Mutating a nanobody against a lactoylglutathione lyase family enzyme

The target was a catechol 2,3-dioxygenase-like lactoylglutathione lyase family enzyme from Actinomycetes.

Target sequence: MIPTLAGVHHLKLPVSDLARSVDWYRTRLGYTVAVEFHEQGVLMGVGLRHPAGGPMLALRLYPEKAAAAAGFDYFSIGVPDKQAMEALAEHLDALGDSHAGVHFATTGWILPELHDPDGHEIRFYTIESHTALGEDTLRVDNPRETAEARERDGHTPQGSA

Starting nanobody, numbered sequentially along the chain: EVQLVESGGGLVKPGGSLRLSCAASGFTLSDYLMAWFRQAPGKEREFVSAIWRLGVTNYADSVKGRFTISRDNAKNSLYLQMNSLRAEDTAVYYCAANLGSIITTDLGSFDVWGQGTLVTVSS

In silico complex, binder last:
């Protein structure tokens, strides 16, 4: 018998600058500060919670590990549906953040290639499922292409789902 | 000795303004989570506003847009500017500090409290 678990309690990311990262997650994604962690009088971590729920996102001051952890999309943040994902993309555009736009993926829609101040990819996935039929949903309106397909464009080649 | 002393309370008409002050001694106020709570007669003490070490501010829904928390590091003091006061804002207002290692805005996590200053909003 597997003992009873309650799912993911919290997620943790190393960061190089707590103030900068807290401001980024608050302004882009709507996180709020729920807890500060002090070690010997020094602020070493901040726990963020989202008003819509989900596990706490803990930011840990650790510059060396932040550099080492950059570039990978460790988890995805849920978005209710495609319309909400498109609104998120517009919000990020208004803030001047670079991202790859909304893409058709295996079970829903994604918004890939948004990076936080330390280069962690914060990826989004819709809770809404799409159909496998998808005439128009099979057309990828990806603003980026694979590296071999691009003559000179600087898009980072990330596959769609 | 760690102390917090509130001042600035008083009687004010609805729609008026007051500024509460809280002087801290025995610790550096800006290194910690500071908060205002209030307690109306016969009610439990409730959260009003907080300012985190990083400078982030939080407000209870009932005061958002009307109250502003701030701090002055040179004077080691915390402030609450209260505008557009209403009768339901009548309460004893308390300054509080969370000096622990795990810092939250839960009422029970605050270690140091002032004695309170009375704000009465009445016609």

All structures and binding effects described here were computed, and none was measured.

The first candidate carried I103L in the binder's CDR3. I103 lay against target E36 and H38 and shared a backbone-to-backbone hydrogen bond with E36. Predicted binding was stronger, and this candidate replaced the starting design as the baseline. Leucine kept both interactions with E36 but lost touch with H38, so the contacts did not explain the gain.

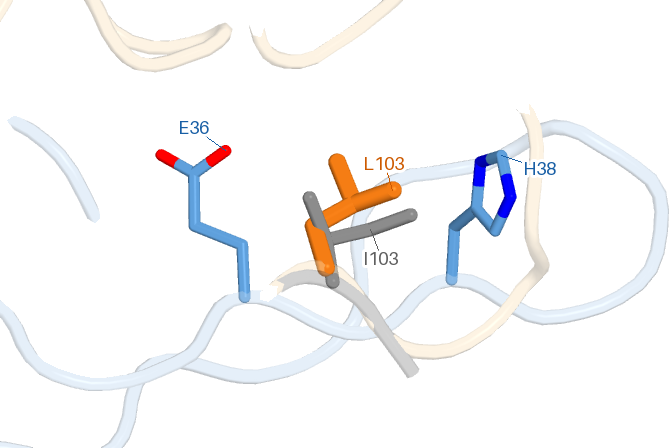
I103L beside target E36 and H38, with the old side chain gray, the new one orange and target residues blue. Throughout, dashed lines are the polar contacts of just the one model drawn; a bond that most other predictions lack is treated as absent in the text.

Next came R53Y in CDR2. In the baseline, R53 had a backbone hydrogen bond to target E36 and also bonded to H38 and the backbone of G41. The candidate was a poorer predicted binder, and arginine stayed. Tyrosine kept the E36 bond and rested against target H38 and L43, which apparently did not repay the lost polar contacts in this setting.

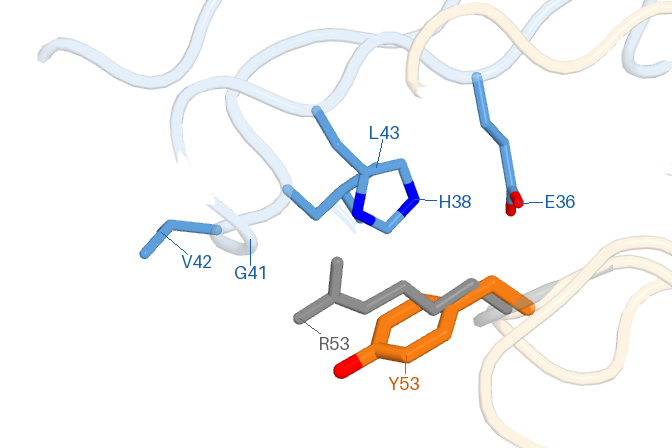
R53Y with target E36, H38, G41, V42 and L43.

R53L/L54Y/L103F changed both loops. Binder R53 bonded to target E36, H38 and G41, while L54 sat against A19, V22 and L43 and made a backbone bond to E36. Binder L103 also touched and bonded to E36. Predicted binding was far weaker, and the mutations were dropped. No reliable bound arrangement emerged. Tyrosine may have been too large for the hydrophobic patch around L54, but its effect could not be separated from the others.

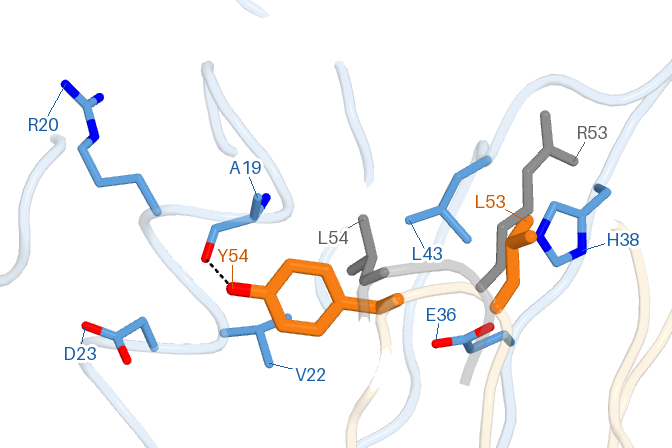
L54Y and R53L with target residues including A19, V22, E36, H38 and L43.

Another candidate combined W52F/S101G/L103R. Binder W52 lay along the target strand from V33 to E36, S101 touched target H38 and paired with its backbone, and L103 did the same with E36. This was a better predicted binder, and all three mutations entered the baseline. F52 covered the same stretch of strand, and G101 kept only its backbone bond. R103 retained the E36 backbone bond while leaning on H38 and hydrogen bonding to it. That hold on the histidine was a plausible source of the gain, though this candidate did not isolate it.

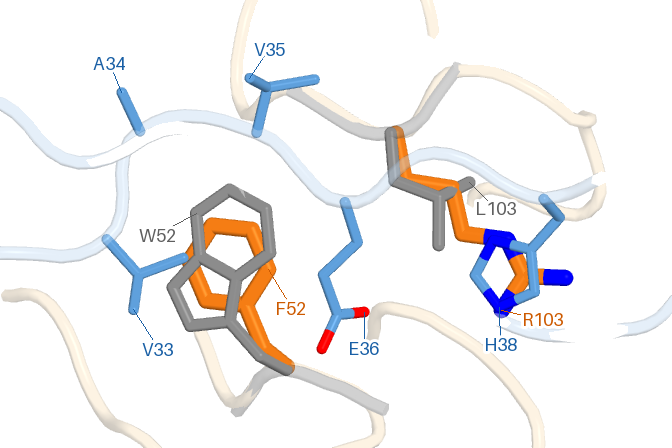
W52F and L103R with target V33, A34, V35, E36 and H38.

R53K exchanged one positive side chain for another, where arginine touched target H38 and bonded to E36, H38 and G41. The mutation was expected to hurt and was not kept. Only the backbone bond to E36 remained, probably because lysine lacks the reach and the broad hydrogen-bonding head of arginine.

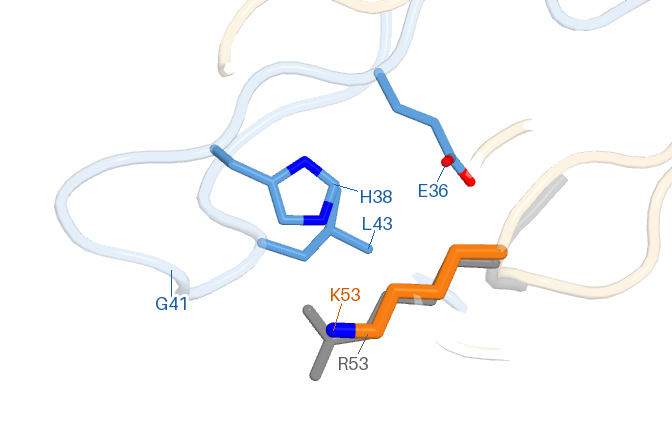
R53K with target E36, H38, G41 and L43.

R103G/D106S/L107R fell entirely within CDR3. R103 engaged target H38 and the E36 backbone, whereas D106 and L107 had no lasting contact with the target. The result was a far poorer predicted binder, leaving the baseline unchanged. Glycine preserved the backbone bond but gave up H38, and neither S106 nor R107 found a stable partner. Removing the arginine at 103 was the likeliest cause, although the other mutations could have altered the loop's shape.

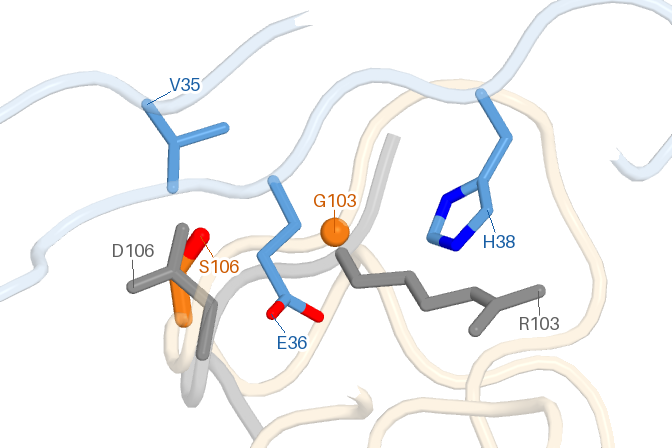
R103G and D106S with target V35, E36 and H38.

In F52A/N58T/T104I, every mutated residue faced the same target strand. Binder F52 covered V33 through E36, N58 hydrogen bonded to the V33 backbone, and T104 touched V35. Predicted binding was much weaker, and the candidate was set aside. It could not be placed on the target with confidence. Losing the ring at 52 may have removed an important support, but the other mutations could have contributed.

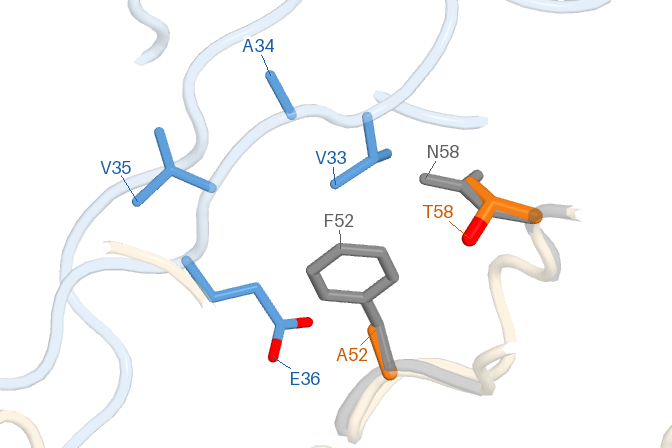
F52A and N58T laid onto the earlier design's pose, with target V33 through E36.

R53Y was then made on the baseline containing F52, G101 and R103. Here R53 touched target H38 and bonded to E36, H38 and G41. This time the candidate was a better predicted binder, and Y53 was carried forward. Tyrosine again kept the E36 backbone bond and lay against H38 and L43. Elsewhere, binder R103 settled against target E36, and F52 lost contact with V35. Because tyrosine's own contacts matched those of the earlier attempt, the reversal probably came from its surroundings. With R103 now bonding to H38, a second arginine there may have been worth less than an aromatic ring. A mutation rejected in one background can deserve another test once its neighbors change.

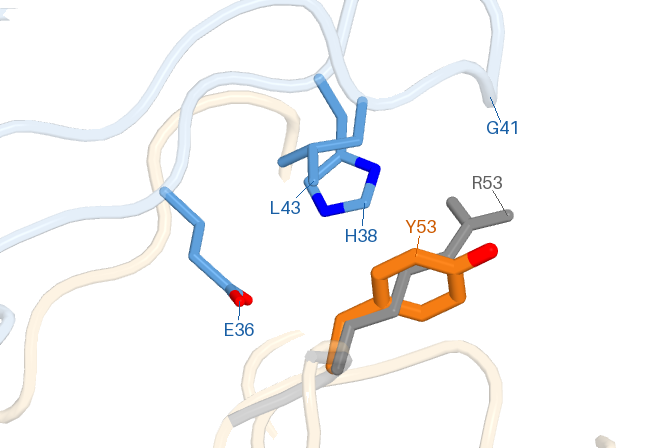
R53Y with target E36, H38, G41 and L43.

F52W restored the starting residue where phenylalanine touched target V33, A34 and E36. Predicted binding was about the same, so F52 remained. Tryptophan regained target V35, while binder R103 stopped resting against E36. Either aromatic ring appeared adequate for covering this strand.

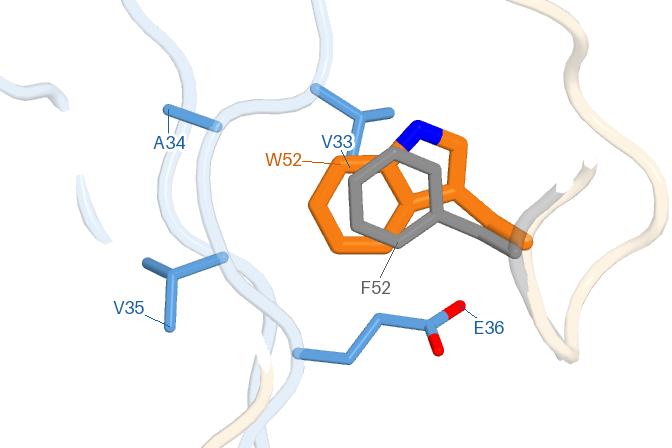
F52W with target V33, A34, V35 and E36.

G101S was another reversion, at a glycine whose backbone paired with that of target H38. It was expected to make little difference, and the baseline kept glycine. Serine made the same bond, and binder R103 again eased off E36. A main-chain interaction would explain why either small residue served. Together, the two reversions pointed to L103R as the useful part of the earlier triple mutation.

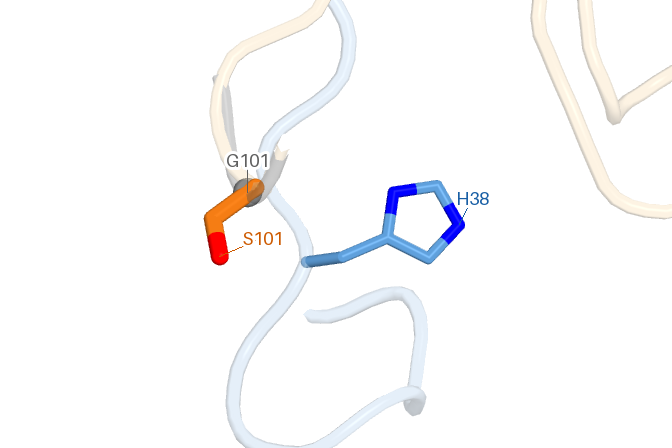
G101S with target H38.

F52W/R103G/S109A followed. Binder F52 touched target V33, A34 and E36, R103 lay against and bonded to both E36 and H38, and S109 had no persistent target contact. The candidate was a much poorer predicted binder and was discarded. W52 added V35, G103 kept only the E36 backbone bond, and A109 stayed uninvolved. Binder N58 also lost its bond to target V33. Since F52W alone had been neutral, and both candidates containing R103G had fallen sharply, the missing arginine was the leading explanation.

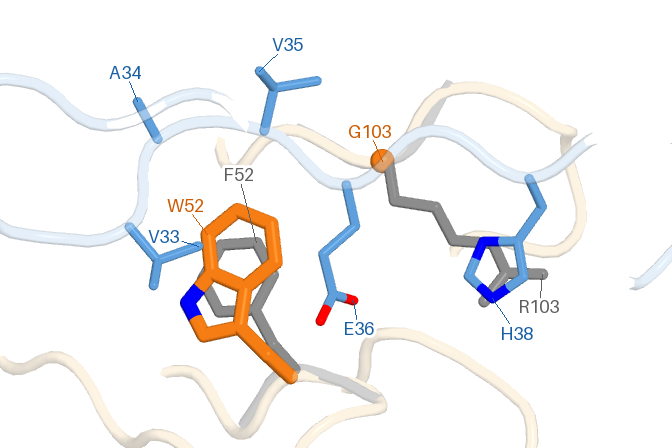
F52W and R103G with target V33 through E36 and H38.

R103Q changed only the arginine that spanned target E36 and H38. Predicted binding was far weaker, and R103 was retained. Glutamine kept the backbone bond and still touched H38, but it no longer hydrogen bonded to the histidine or lay against E36. This single mutation showed that the side chain mattered to the prediction. A shorter, neutral residue probably suited the area beside the acidic E36 less well.

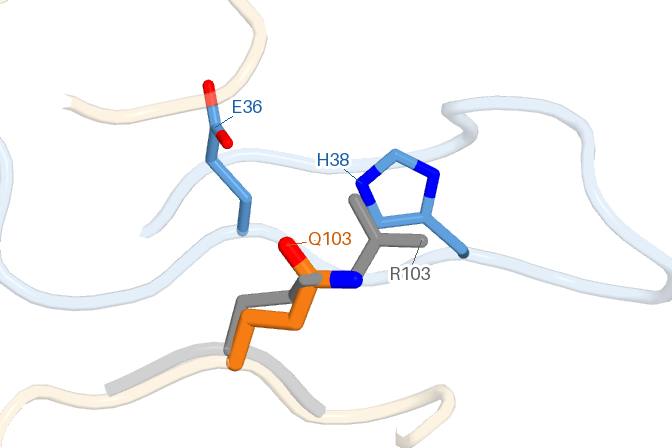
R103Q with target E36 and H38.

F52E put an acid in place of the ring that covered target V33, A34 and E36. It was expected to hurt greatly and was rejected. The modelling yielded no dependable complex, so the new contacts were unknown. Glutamate would likely cover the nonpolar valine and alanine poorly, and it might also repel E36.

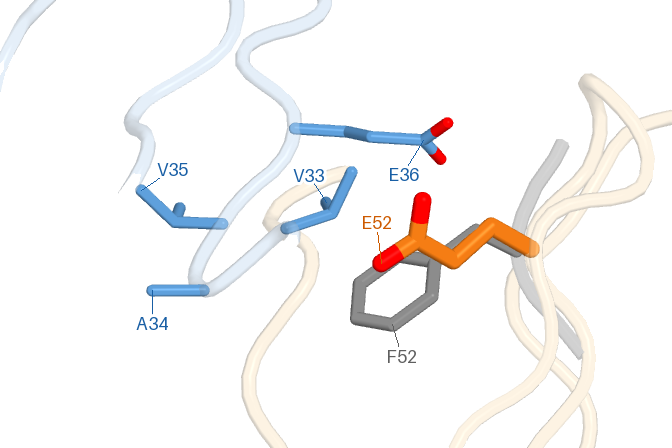
F52E laid onto the earlier design's pose, with target V33 through E36.

V56E introduced an acid farther along CDR2, where valine touched target R26 in the helix and V33 in the strand. Predicted binding was essentially unchanged, and V56 stayed. Glutamate kept those contacts, reached target V22 and formed a salt bridge with R26. The cost of taking charged groups out of water may have cancelled the benefit, a reminder that added contacts need not improve a design.

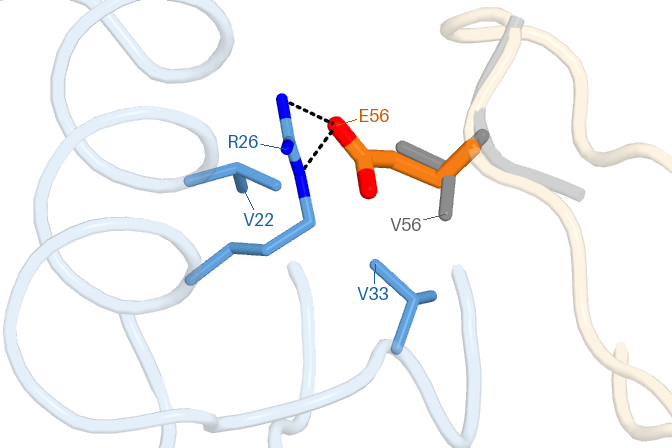
V56E with target V22, R26 and V33.

R103K substituted lysine for the arginine lying across target E36 and H38 and bonding to each. The candidate was a poorer predicted binder and was not adopted, though it fell less than R103Q had. Lysine made the same kinds of contact with the same residues, so these did not account for the loss. Positive charge may have supplied part of the benefit, with arginine's flat guanidinium group fitting the histidine better.

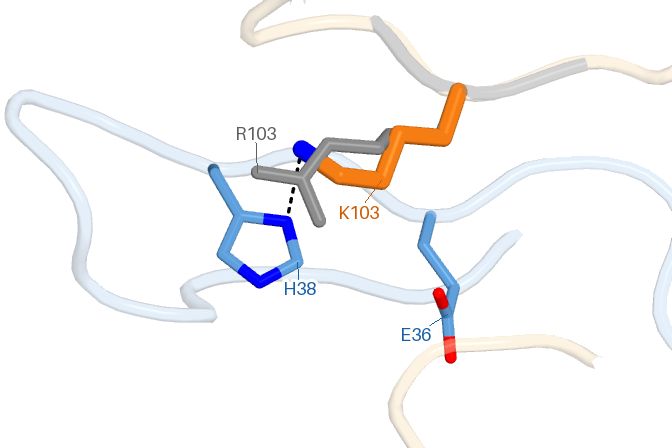
R103K with target E36 and H38.

Y53D replaced the tyrosine that rested on target H38 and L43 and made a backbone bond to E36. Predicted binding was much weaker, and the baseline stood. Aspartate kept the backbone bond and hydrogen bonded to H38, but it lost the ring's packing and brought a negative charge close to E36. Binder L54 also lost contact with target V22. Repulsion and reduced hydrophobic contact probably outweighed the new bond.

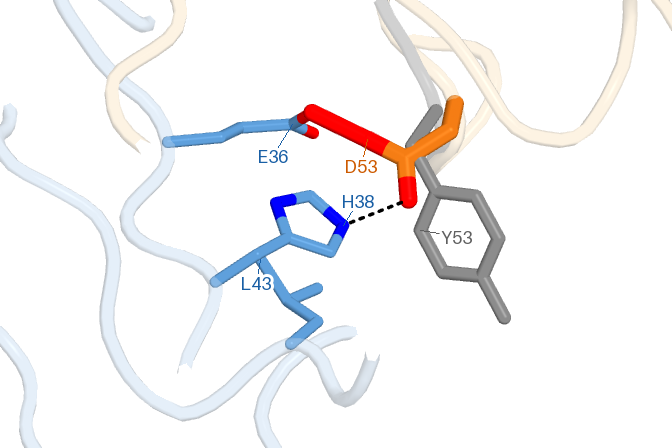
Y53D with target E36, H38 and L43.

The best design overall carried W52F/R53Y/S101G/I103R and was a far better predicted binder than the starting nanobody, with a confidently modelled interface.

Final sequence: EVQLVESGGGLVKPGGSLRLSCAASGFTLSDYLMAWFRQAPGKEREFVSAIFYLGVTNYADSVKGRFTISRDNAKNSLYLQMNSLRAEDTAVYYCAANLGGIRTTDLGSFDVWGQGTLVTVSS

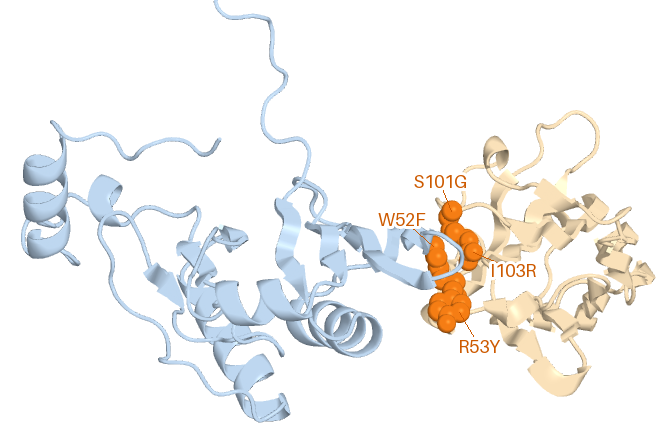
The final complex, with the target pale blue, the binder pale orange and the side chains that differ from the start as orange spheres.

The predictions favored a binder that gripped the target strand from V33 to H38 with both CDR2 and CDR3. Hydrogen bonds involving the backbone linked binder positions 53, 54 and 103 to target E36, position 101 to H38, and N58 to V33. Among side chains, arginine was preferred at 103, spanning target E36 and H38. Position 52 did equally well with phenylalanine or tryptophan. At 53, tyrosine was favored in the background containing R103, whereas arginine had been preferred in the earlier one.

Binder L54 covered the hydrophobic patch of target A19, V22 and L43, while I102 and T104 met target F37 and V35, although none of these binder residues was tested alone. Position 101 accepted glycine or serine, and 56 accepted valine or glutamate. The predictions argued against acids at 52 or 53 near target E36, against lysine as a stand-in for arginine at 53 or 103, and against trading R103 for a shorter, uncharged residue.